# Shaping an antibody interface against an alphaproteobacterial GTP-binding protein

The starting design is an antibody Fv modelled against helical stretches of a GTP-binding protein from Alphaproteobacteria. All structures and outcomes here are computed, not measured: effects on binding are predicted by evaluating modelled interfaces.

Target, possibly a single domain: MSNTPHELADEFPEFAEKMHRLKVEDAHFAKLFDDYHEINRAIHRAEAKIEPTDDLHMEDMRKRRMVLKDEIYGMLMT

Starting design: VH: QVQLVQSGAEVKKPGASVKVSCKAFGYTFTSDAIHWVRQAPGQGLEWVGWIIPNSGATRYAQKFQGRVTMTRDTSISTAYMELSRLRSDDTAVYYCARRQYGTLIGLDSWGQGTMVTVSS VL: DIQMTQSPSSVSASVGDRVTIACQASQYIDNFLNWYQQRPGKAPQLLIYAASTLHSGVPSRFSGSGSGTDFTLTINSLQPEDFATYYCQQHLGTPITFGGGTKLEIK

The predicted pose of the binder on its target:
Amino acid sequence: MSNTPHELADEFPEFAEKMHRLKVEDAHFAKLFDDYHEINRAIHRAEAKIEPTDDLHMEDMRKRRMVLKDEIYGMLMT
Amino acid sequence: QVQLVQSGAEVKKPGASVKVSCKAFGYTFTSDAIHWVRQAPGQGLEWVGWIIPNSGATRYAQKFQGRVTMTRDTSISTAYMELSRLRSDDTAVYYCARRQYGTLIGLDSWGQGTMVTVSS
Amino acid sequence: DIQMTQSPSSVSASVGDRVTIACQASQYIDNFLNWYQQRPGKAPQLLIYAASTLHSGVPSRFSGSGSGTDFTLTINSLQPEDFATYYCQQHLGTPITFGGGTKLEIK
């Protein structure tokens, strides 16, 4: 059970097998997956005040997460 | 009912560009991907790429990279595909098709197709 | 790229016949395979997704089977409106790729 909101497995429950296959077989997807996880973790730490940051930086991080999610989504929805 | 309506047939000379439109009806345009697929006369189907209307993110088949641009205007629920530096072997019917968010369902709604003819 | 090989390239059959169409992937694609029907002069229409799941509104005489690399589309009790070309399509890898098509002609 994930404690972090916005995890890809929670967003795309029908795609667990496809995510696994793509992460192993597609280096570009693996990079996107890892970058998404990294930015999502950074956002979570900032929201929980473990590593606080200003509103403009938070907004930038959320935009970057959205772009990564859309690229991942497109590869999953292919 | 879900419907994709494409712009009309185009006749172009080699070296020109073409921009095909695909207007969506009957679903929330921003939630689902739009794929572009082409079919040369008497031939099979060839994927060109996709666009995610929400963010405008795109991915193109490598053979079209550098010549294709996919865009959208969410205010009129319309996707576009522009193909530049046209060659005679770009002559084909170009289809837009919808891919539903969050499911394994394939391309479940297709436009009527746009014939693009490239000739001297 | 993942290549999709369909066989036969064409088939002639009579109304009421059972027809099978094969599709083979060049590598393992699990069940990430769709089938489309394209009637002459029309856009393709989705028949089957996830290898074996009938899309909404598709008659029950159509069925899909297979996983991994070998897939089959079956039409039980062929009808005149089934005159069309049939395409398989994988969507595990980018680019998505289609089989070369199977043209079904009704006698």
């Amino acid at each position: 059970m994930s404690n972090t909101p916005h995890e890809l497995a929670d967003e795309f429950p029908e795609f667990a097998e496809k995510m696994h296959r793509l992460k192993v077989e597609d280096a570009h997807f693996a990079k996107l997956f890892d970058d998404y996880h990294e930015i999502n973790r950074a956002i979570h730490r900032a929201e929980a005040k473990i590593e606080p940051t200003d509103d403009l930086h938070m907004e930038d991080m959320r935009k970057r997460r959205m772009v990564l999610k859309d690229e991942i989504y497109g590869m999953l929805m292919t | 009912q879900v419907q994709l309506v494409q712009s009309g047939a185009e006749v172009k000379k080699p070296g020109a560009s073409v921009k095909v439109s695909c207007k969506a009806f009957g679903y929330t345009f921003t939630s689902d991907a739009i794929h572009w697929v082409r079919q040369a006369p008497g031939q099979g189907l060839e994927w060109v790429g996709w666009i995610i209307p929400n963010s405008g993110a795109t991915r193109y088949a490598q053979k079209f990279q550098g010549r294709v641009t996919m865009t959208r205007d969410t205010s009129i629920s319309t996707a576009y595909m522009e193909l530049s530096r046209l060659r005679s072997d770009d002559t084909a019917v170009y289809y837009c098709a919808r891919r539903q968010y969050g499911t394994l369902i394939g391309l479940d709604s297709w436009g009527q197709g746009t014939m693009v003819t490239v000739s001297s | 790229d993942i290549q999709m090989t369909q066989s036969p390239s064409s088939v002639s059959a009579s109304v009421g016949d059972r027809v099978t169409i094969a599709c083979q992937a060049s590598q393992y694609i699990d069940n990430f395979l769709n089938w489309y029907q394209q009637r002459p002069g029309k856009a393709p229409q989705l028949l089957i997704y996830a290898a074996s799941t009938l899309h909404s509104g598709v008659p029950s005489r159509f069925s899909g089977s297979g996983s991994g690399t070998d897939f089959t589309l079956t039409i039980n009790s062929l009808q005149p409106e089934d005159f069309a070309t049939y395409y398989c399509q994988q969507h595990l890898g980018t680019p998505i790729t289609f089989g070369g098509g199977t043209k079904l002609e009704i006698k």

Antibody residues carry H: (heavy) or L: (light) and are numbered sequentially along each chain. Target residues have no prefix.

On one side, L:F32 and L:L92 rest against K18, while L:Y28 and L:D30 meet R21. On the other, H:S55 hydrogen-bonds to D70 and H:W50 covers G74. CDR-H3 reaches F12, E14, F15, Y73 and M77, and L:H91 and L:I96 touch T78. Each trial edits the best design so far, called the parent sequence.

## The heavy chain over G74

Trial 1, H:W50->L/H:T103->Y, ranks lower than the parent sequence. It shrinks the CDR-H2 side chain lying on G74 and enlarges a CDR-H3 residue that only grazes E14 and F15. The variant cannot be placed reliably, and the effects of the two edits cannot be separated.

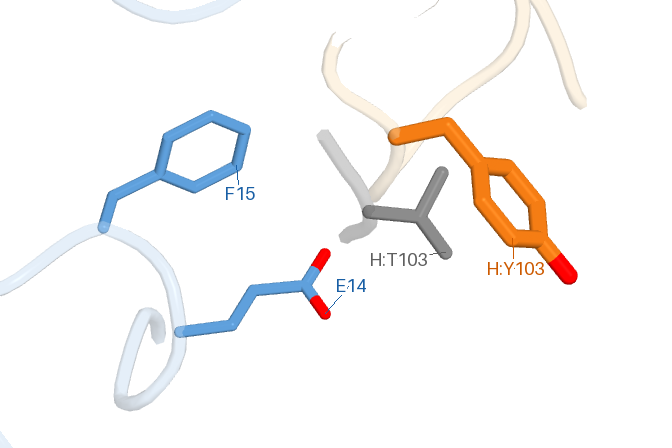
H:T103->Y is shown beside E14 and F15, with the old side chain gray, the new one orange and target residues blue. Only one of the repeated predictions is pictured each time, with dashes for its possible hydrogen bonds; the description keeps to bonds found in a majority of the models.

Trial 2 makes H:W50->K alone and also ranks lower. Having no side chain, G74 leaves a patch of helix that a broad ring can cover. The new pose is uncertain, but both lysine and leucine plausibly cover that patch less well than tryptophan.

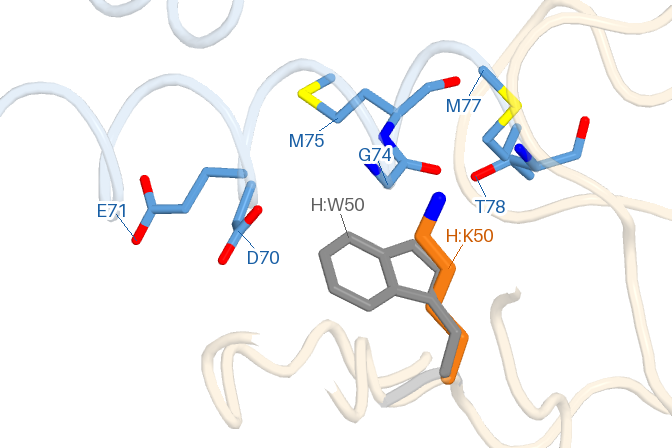
H:W50->K is laid onto the earlier pose near G74, M77 and T78.

## The light chain along K18 and R21

In trial 3, L:F32->I ranks lower. The CDR-L1 phenylalanine lies against K18, whose long, positively charged side chain suits an aromatic face. Isoleucine offers no such face, a possible explanation given that its own contacts are unresolved.

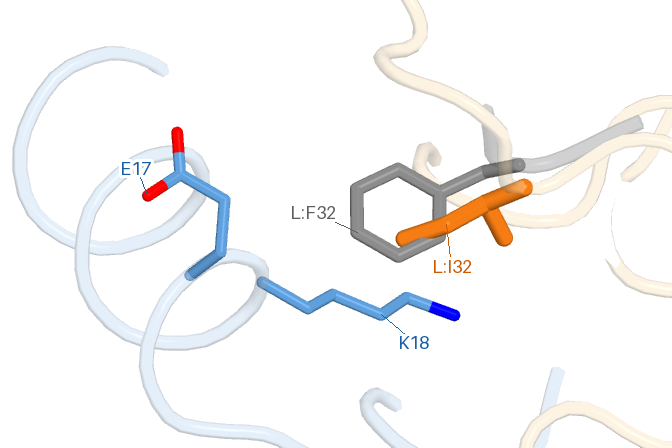
L:F32->I is overlaid on the earlier pose beside E17 and K18.

L:D30->N, in trial 4, lowers the ranking too. This CDR-L1 aspartate forms a salt bridge with R21 but sits near the like-charged E17. No dependable pose emerges for neutral asparagine; losing the attraction may cost more than relieving the repulsion gains.

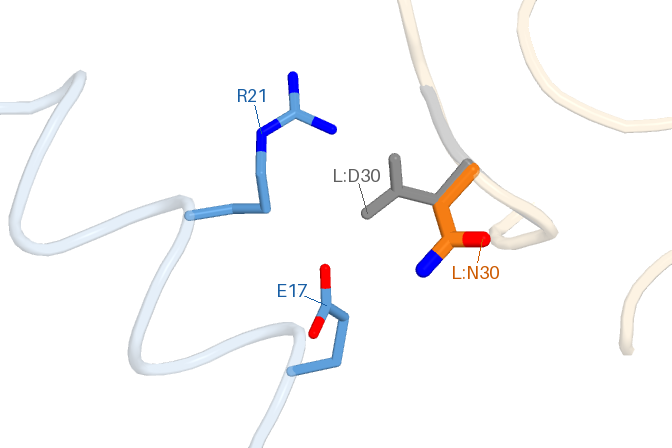
L:D30->N is superimposed on the earlier pose with E17 and R21.

Trial 5 tries L:L92->I in CDR-L3, which ranks lower. Leucine rests on K18, and isoleucine, though equal in size, branches closer to the backbone. That shape may fit less well, but the modelled complex is too uncertain to show it.

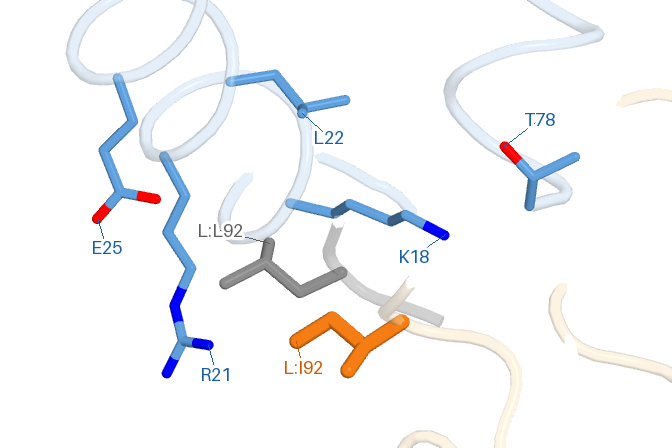
L:L92->I appears with K18, R21 and their neighbours.

Next door, trial 6 makes L:H91->L, and the design ranks lower. Histidine touches T78 while its backbone hydrogen-bonds to K18. Leucine could in principle keep that bond, so the lost polar side chain is a likelier cause, although there is no trustworthy pose to check.

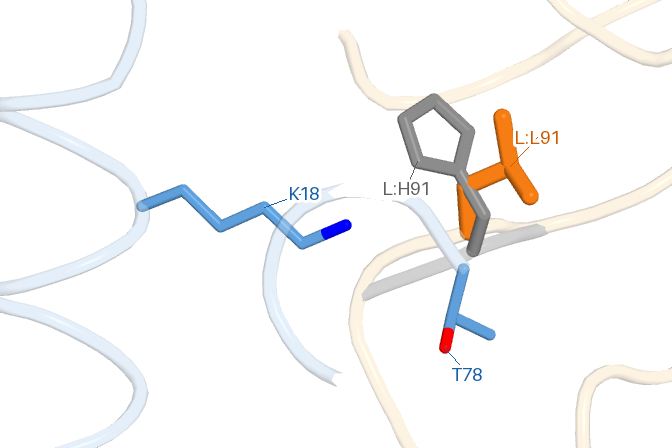
L:H91->L is placed on the earlier pose with K18 and T78.

With L:L92->W, trial 7 ranks higher. Tryptophan keeps the contact with K18, adds a hydrogen bond to it from the backbone, and extends to R21. A broad indole can lie along both lysine and arginine side chains, a reach that leucine and isoleucine probably lack. The edit joins the parent sequence.

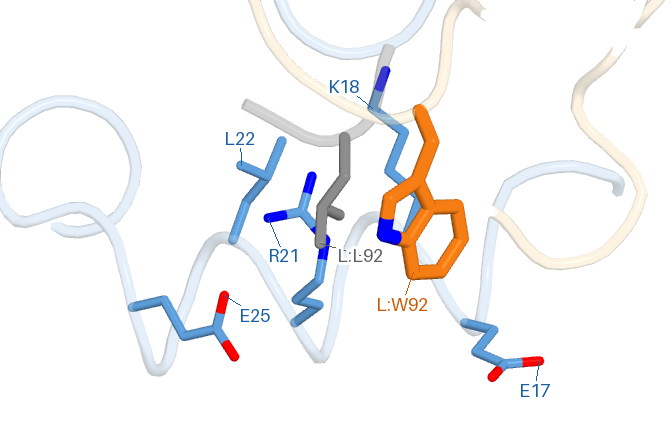
L:L92->W is shown among E17, K18, R21, L22 and E25.

## Loops facing D70 through T78

Trial 8, H:I52->F, ranks lower. The CDR-H2 isoleucine fits against D70 and M77. The variant has no well-defined placement, but a longer, rigid ring may crowd a space that is already filled.

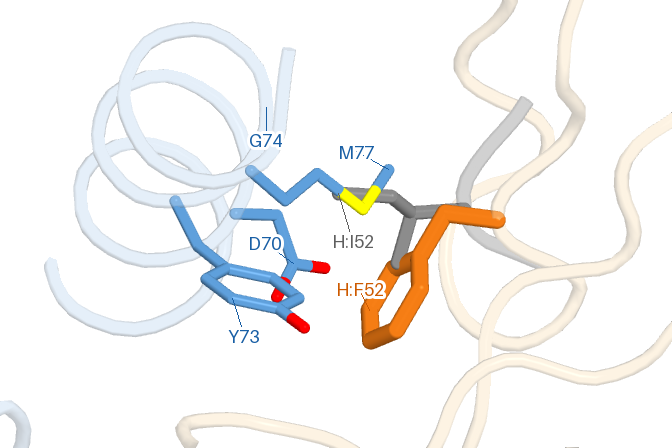
H:I52->F appears beside D70, Y73, G74 and M77.

In trial 9, L:T94->R ranks about level with the parent sequence and is not kept. The CDR-L3 threonine hydrogen-bonds to the backbone and side chain of T78, whereas arginine simply leans on that residue. The contacts do not explain why losing these bonds costs so little.

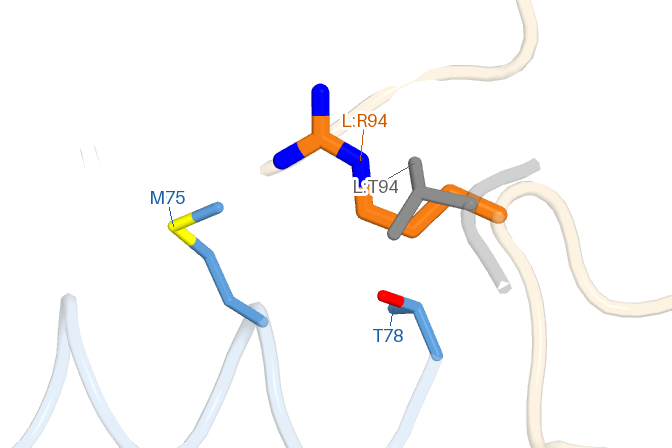
L:T94->R is drawn with M75 and T78.

Trial 10 introduces H:G102->R and ranks lower. This CDR-H3 glycine hydrogen-bonds through its backbone to Y73. Arginine's contacts cannot be assigned, and either its bulk or its charge could be responsible.

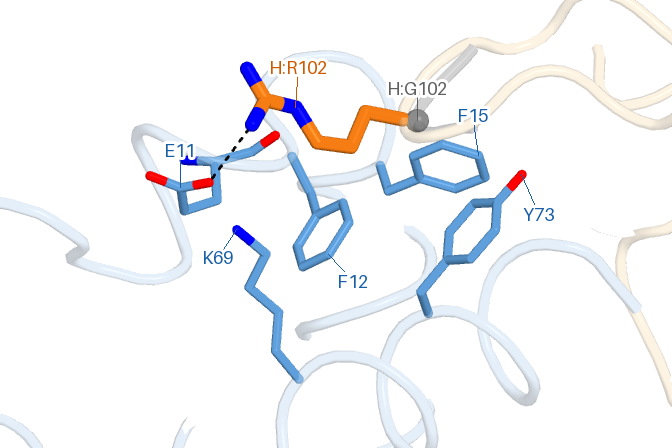
H:G102->R is shown near E11, F12, F15, K69 and Y73.

The opposite charge, H:G102->D in trial 11, likewise ranks lower, again without a reliable pose. Together these trials suggest that the loop needs glycine's small size or backbone freedom to approach Y73.

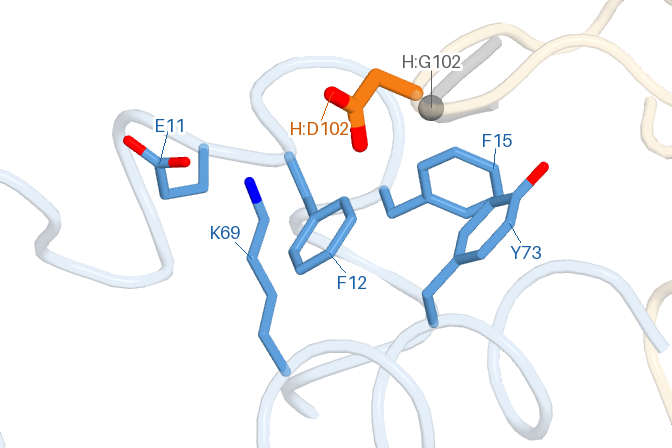
H:G102->D is shown near E11, F12, F15, K69 and Y73.

## CDR-H2 at D70 and CDR-L3 at K18

Trial 12, H:N54->R/H:A57->V, ranks far higher. Arginine keeps asparagine's contact with M66 and adds a salt bridge to D70, despite the positive K69 nearby. Valine settles against D70 and E71, which alanine only brushed. Around them, H:W50 gains a hydrogen bond to T78 and H:Y101 reaches D70, while H:S55 loses its V67 contact and its backbone bond to D70.

Charge pairing and fuller packing may both contribute, but neither edit is tested alone. Both enter the parent sequence.

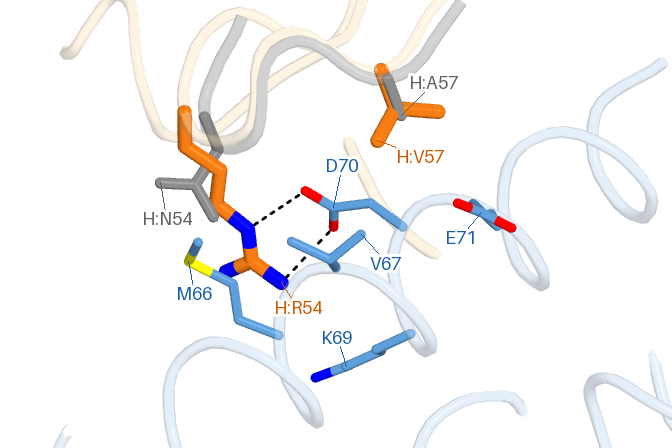
H:N54->R/H:A57->V is drawn with M66, V67, K69, D70 and E71.

L:H91->E leaves the ranking essentially unchanged in trial 13, so histidine stays. The backbone bond to K18 survives. H:R99 trades its hydrogen bond to the M77 backbone for one to Y73, and the bonds from H:W50 to T78 and L:Y28 to E17 disappear. Since glutamate is tolerated where leucine is not, polarity may matter more here than the ring.

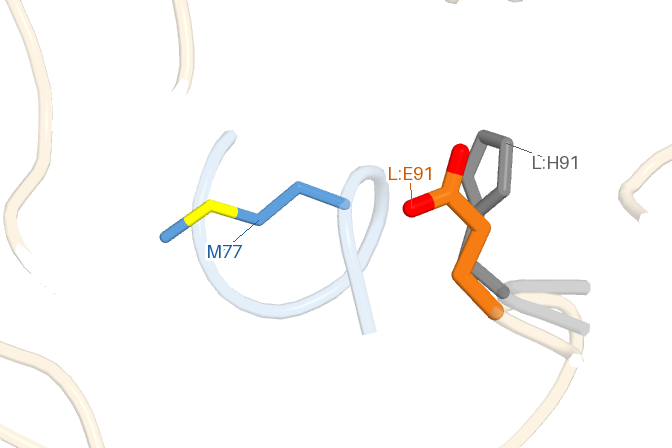
L:H91->E is shown with M77.

Trial 14 makes H:R54->F, which ranks lower. Phenylalanine still touches M66 but cannot form the salt bridge with D70. Elsewhere, L:H91 gains a bond to the M77 backbone, while H:Y101 loses contact with D70, and L:W92 loses its E17 contact and a backbone bond to R21. The result suggests that arginine supplies useful charge as well as bulk.

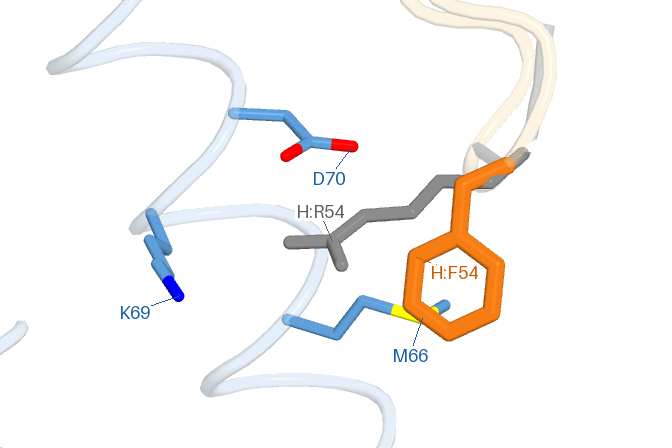
H:R54->F appears beside M66, K69 and D70.

## The surface around M77 and T78

In trial 15, H:A33->W ranks higher. The CDR-H1 alanine touches only M77, whereas tryptophan spans Y73, G74 and M77, a largely nonpolar patch that probably suits its flat ring. H:H35 gives up contact with M77, and H:W50 with M77 and T78. Meanwhile H:V57 reaches V67, and H:R99 rests on T78 and bonds to its backbone. The edit is carried forward.

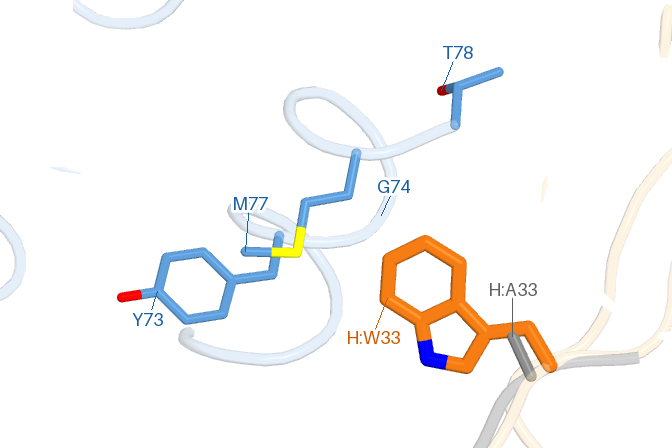
H:A33->W is shown with Y73, G74, M77 and T78.

Trial 16, L:I96->M, ranks far lower. The CDR-L3 isoleucine sits against T78, and the variant finds no convincing placement. Flexible methionine may support that residue less well than a compact, branched side chain, though this contact alone does not explain so large a drop.

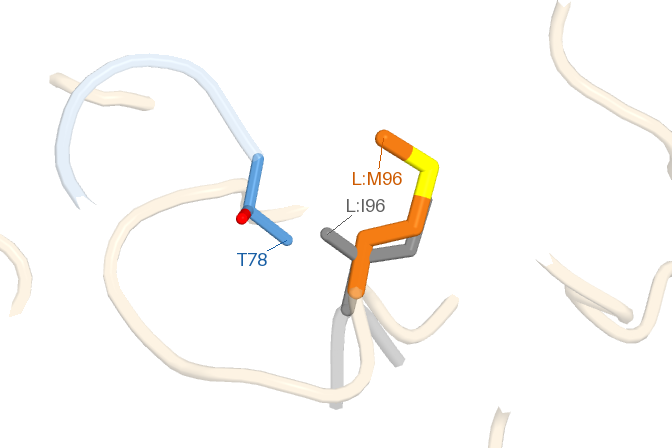
L:I96->M is drawn next to T78.

## The whole interface

The best design carries H:A33->W/H:N54->R/H:A57->V/L:L92->W. It ranks far higher than the start, and its interface is predicted with moderate confidence.

Final design: VH: QVQLVQSGAEVKKPGASVKVSCKAFGYTFTSDWIHWVRQAPGQGLEWVGWIIPRSGVTRYAQKFQGRVTMTRDTSISTAYMELSRLRSDDTAVYYCARRQYGTLIGLDSWGQGTMVTVSS VL: DIQMTQSPSSVSASVGDRVTIACQASQYIDNFLNWYQQRPGKAPQLLIYAASTLHSGVPSRFSGSGSGTDFTLTINSLQPEDFATYYCQQHWGTPITFGGGTKLEIK

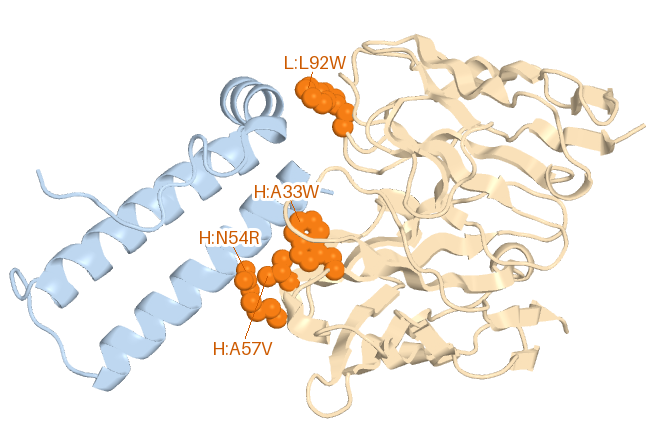
The final complex shows the target in pale blue and the binder in pale orange, with side chains that differ from the start as orange spheres.

Against this target, the predictions favor aromatic faces in two regions: L:F32 and L:W92 along the helix bearing K18 and R21, and H:W33 and H:W50 around G74. Near D70, they favor positive H:R54 together with compact, nonpolar H:V57. They also favor keeping glycine at H:102, isoleucine at H:52 and L:96, and a polar residue at L:91. Aspartate is preferred to asparagine at L:30 in the starting design, although its salt bridge is not among the final contacts.

The edits to avoid, by these predictions, are those that strip the rings from H:W50 or L:F32, replace the charge of H:R54 with a nonpolar ring, or put a charged side chain at H:102. Even conservative hydrophobic swaps deserve caution, especially beside T78.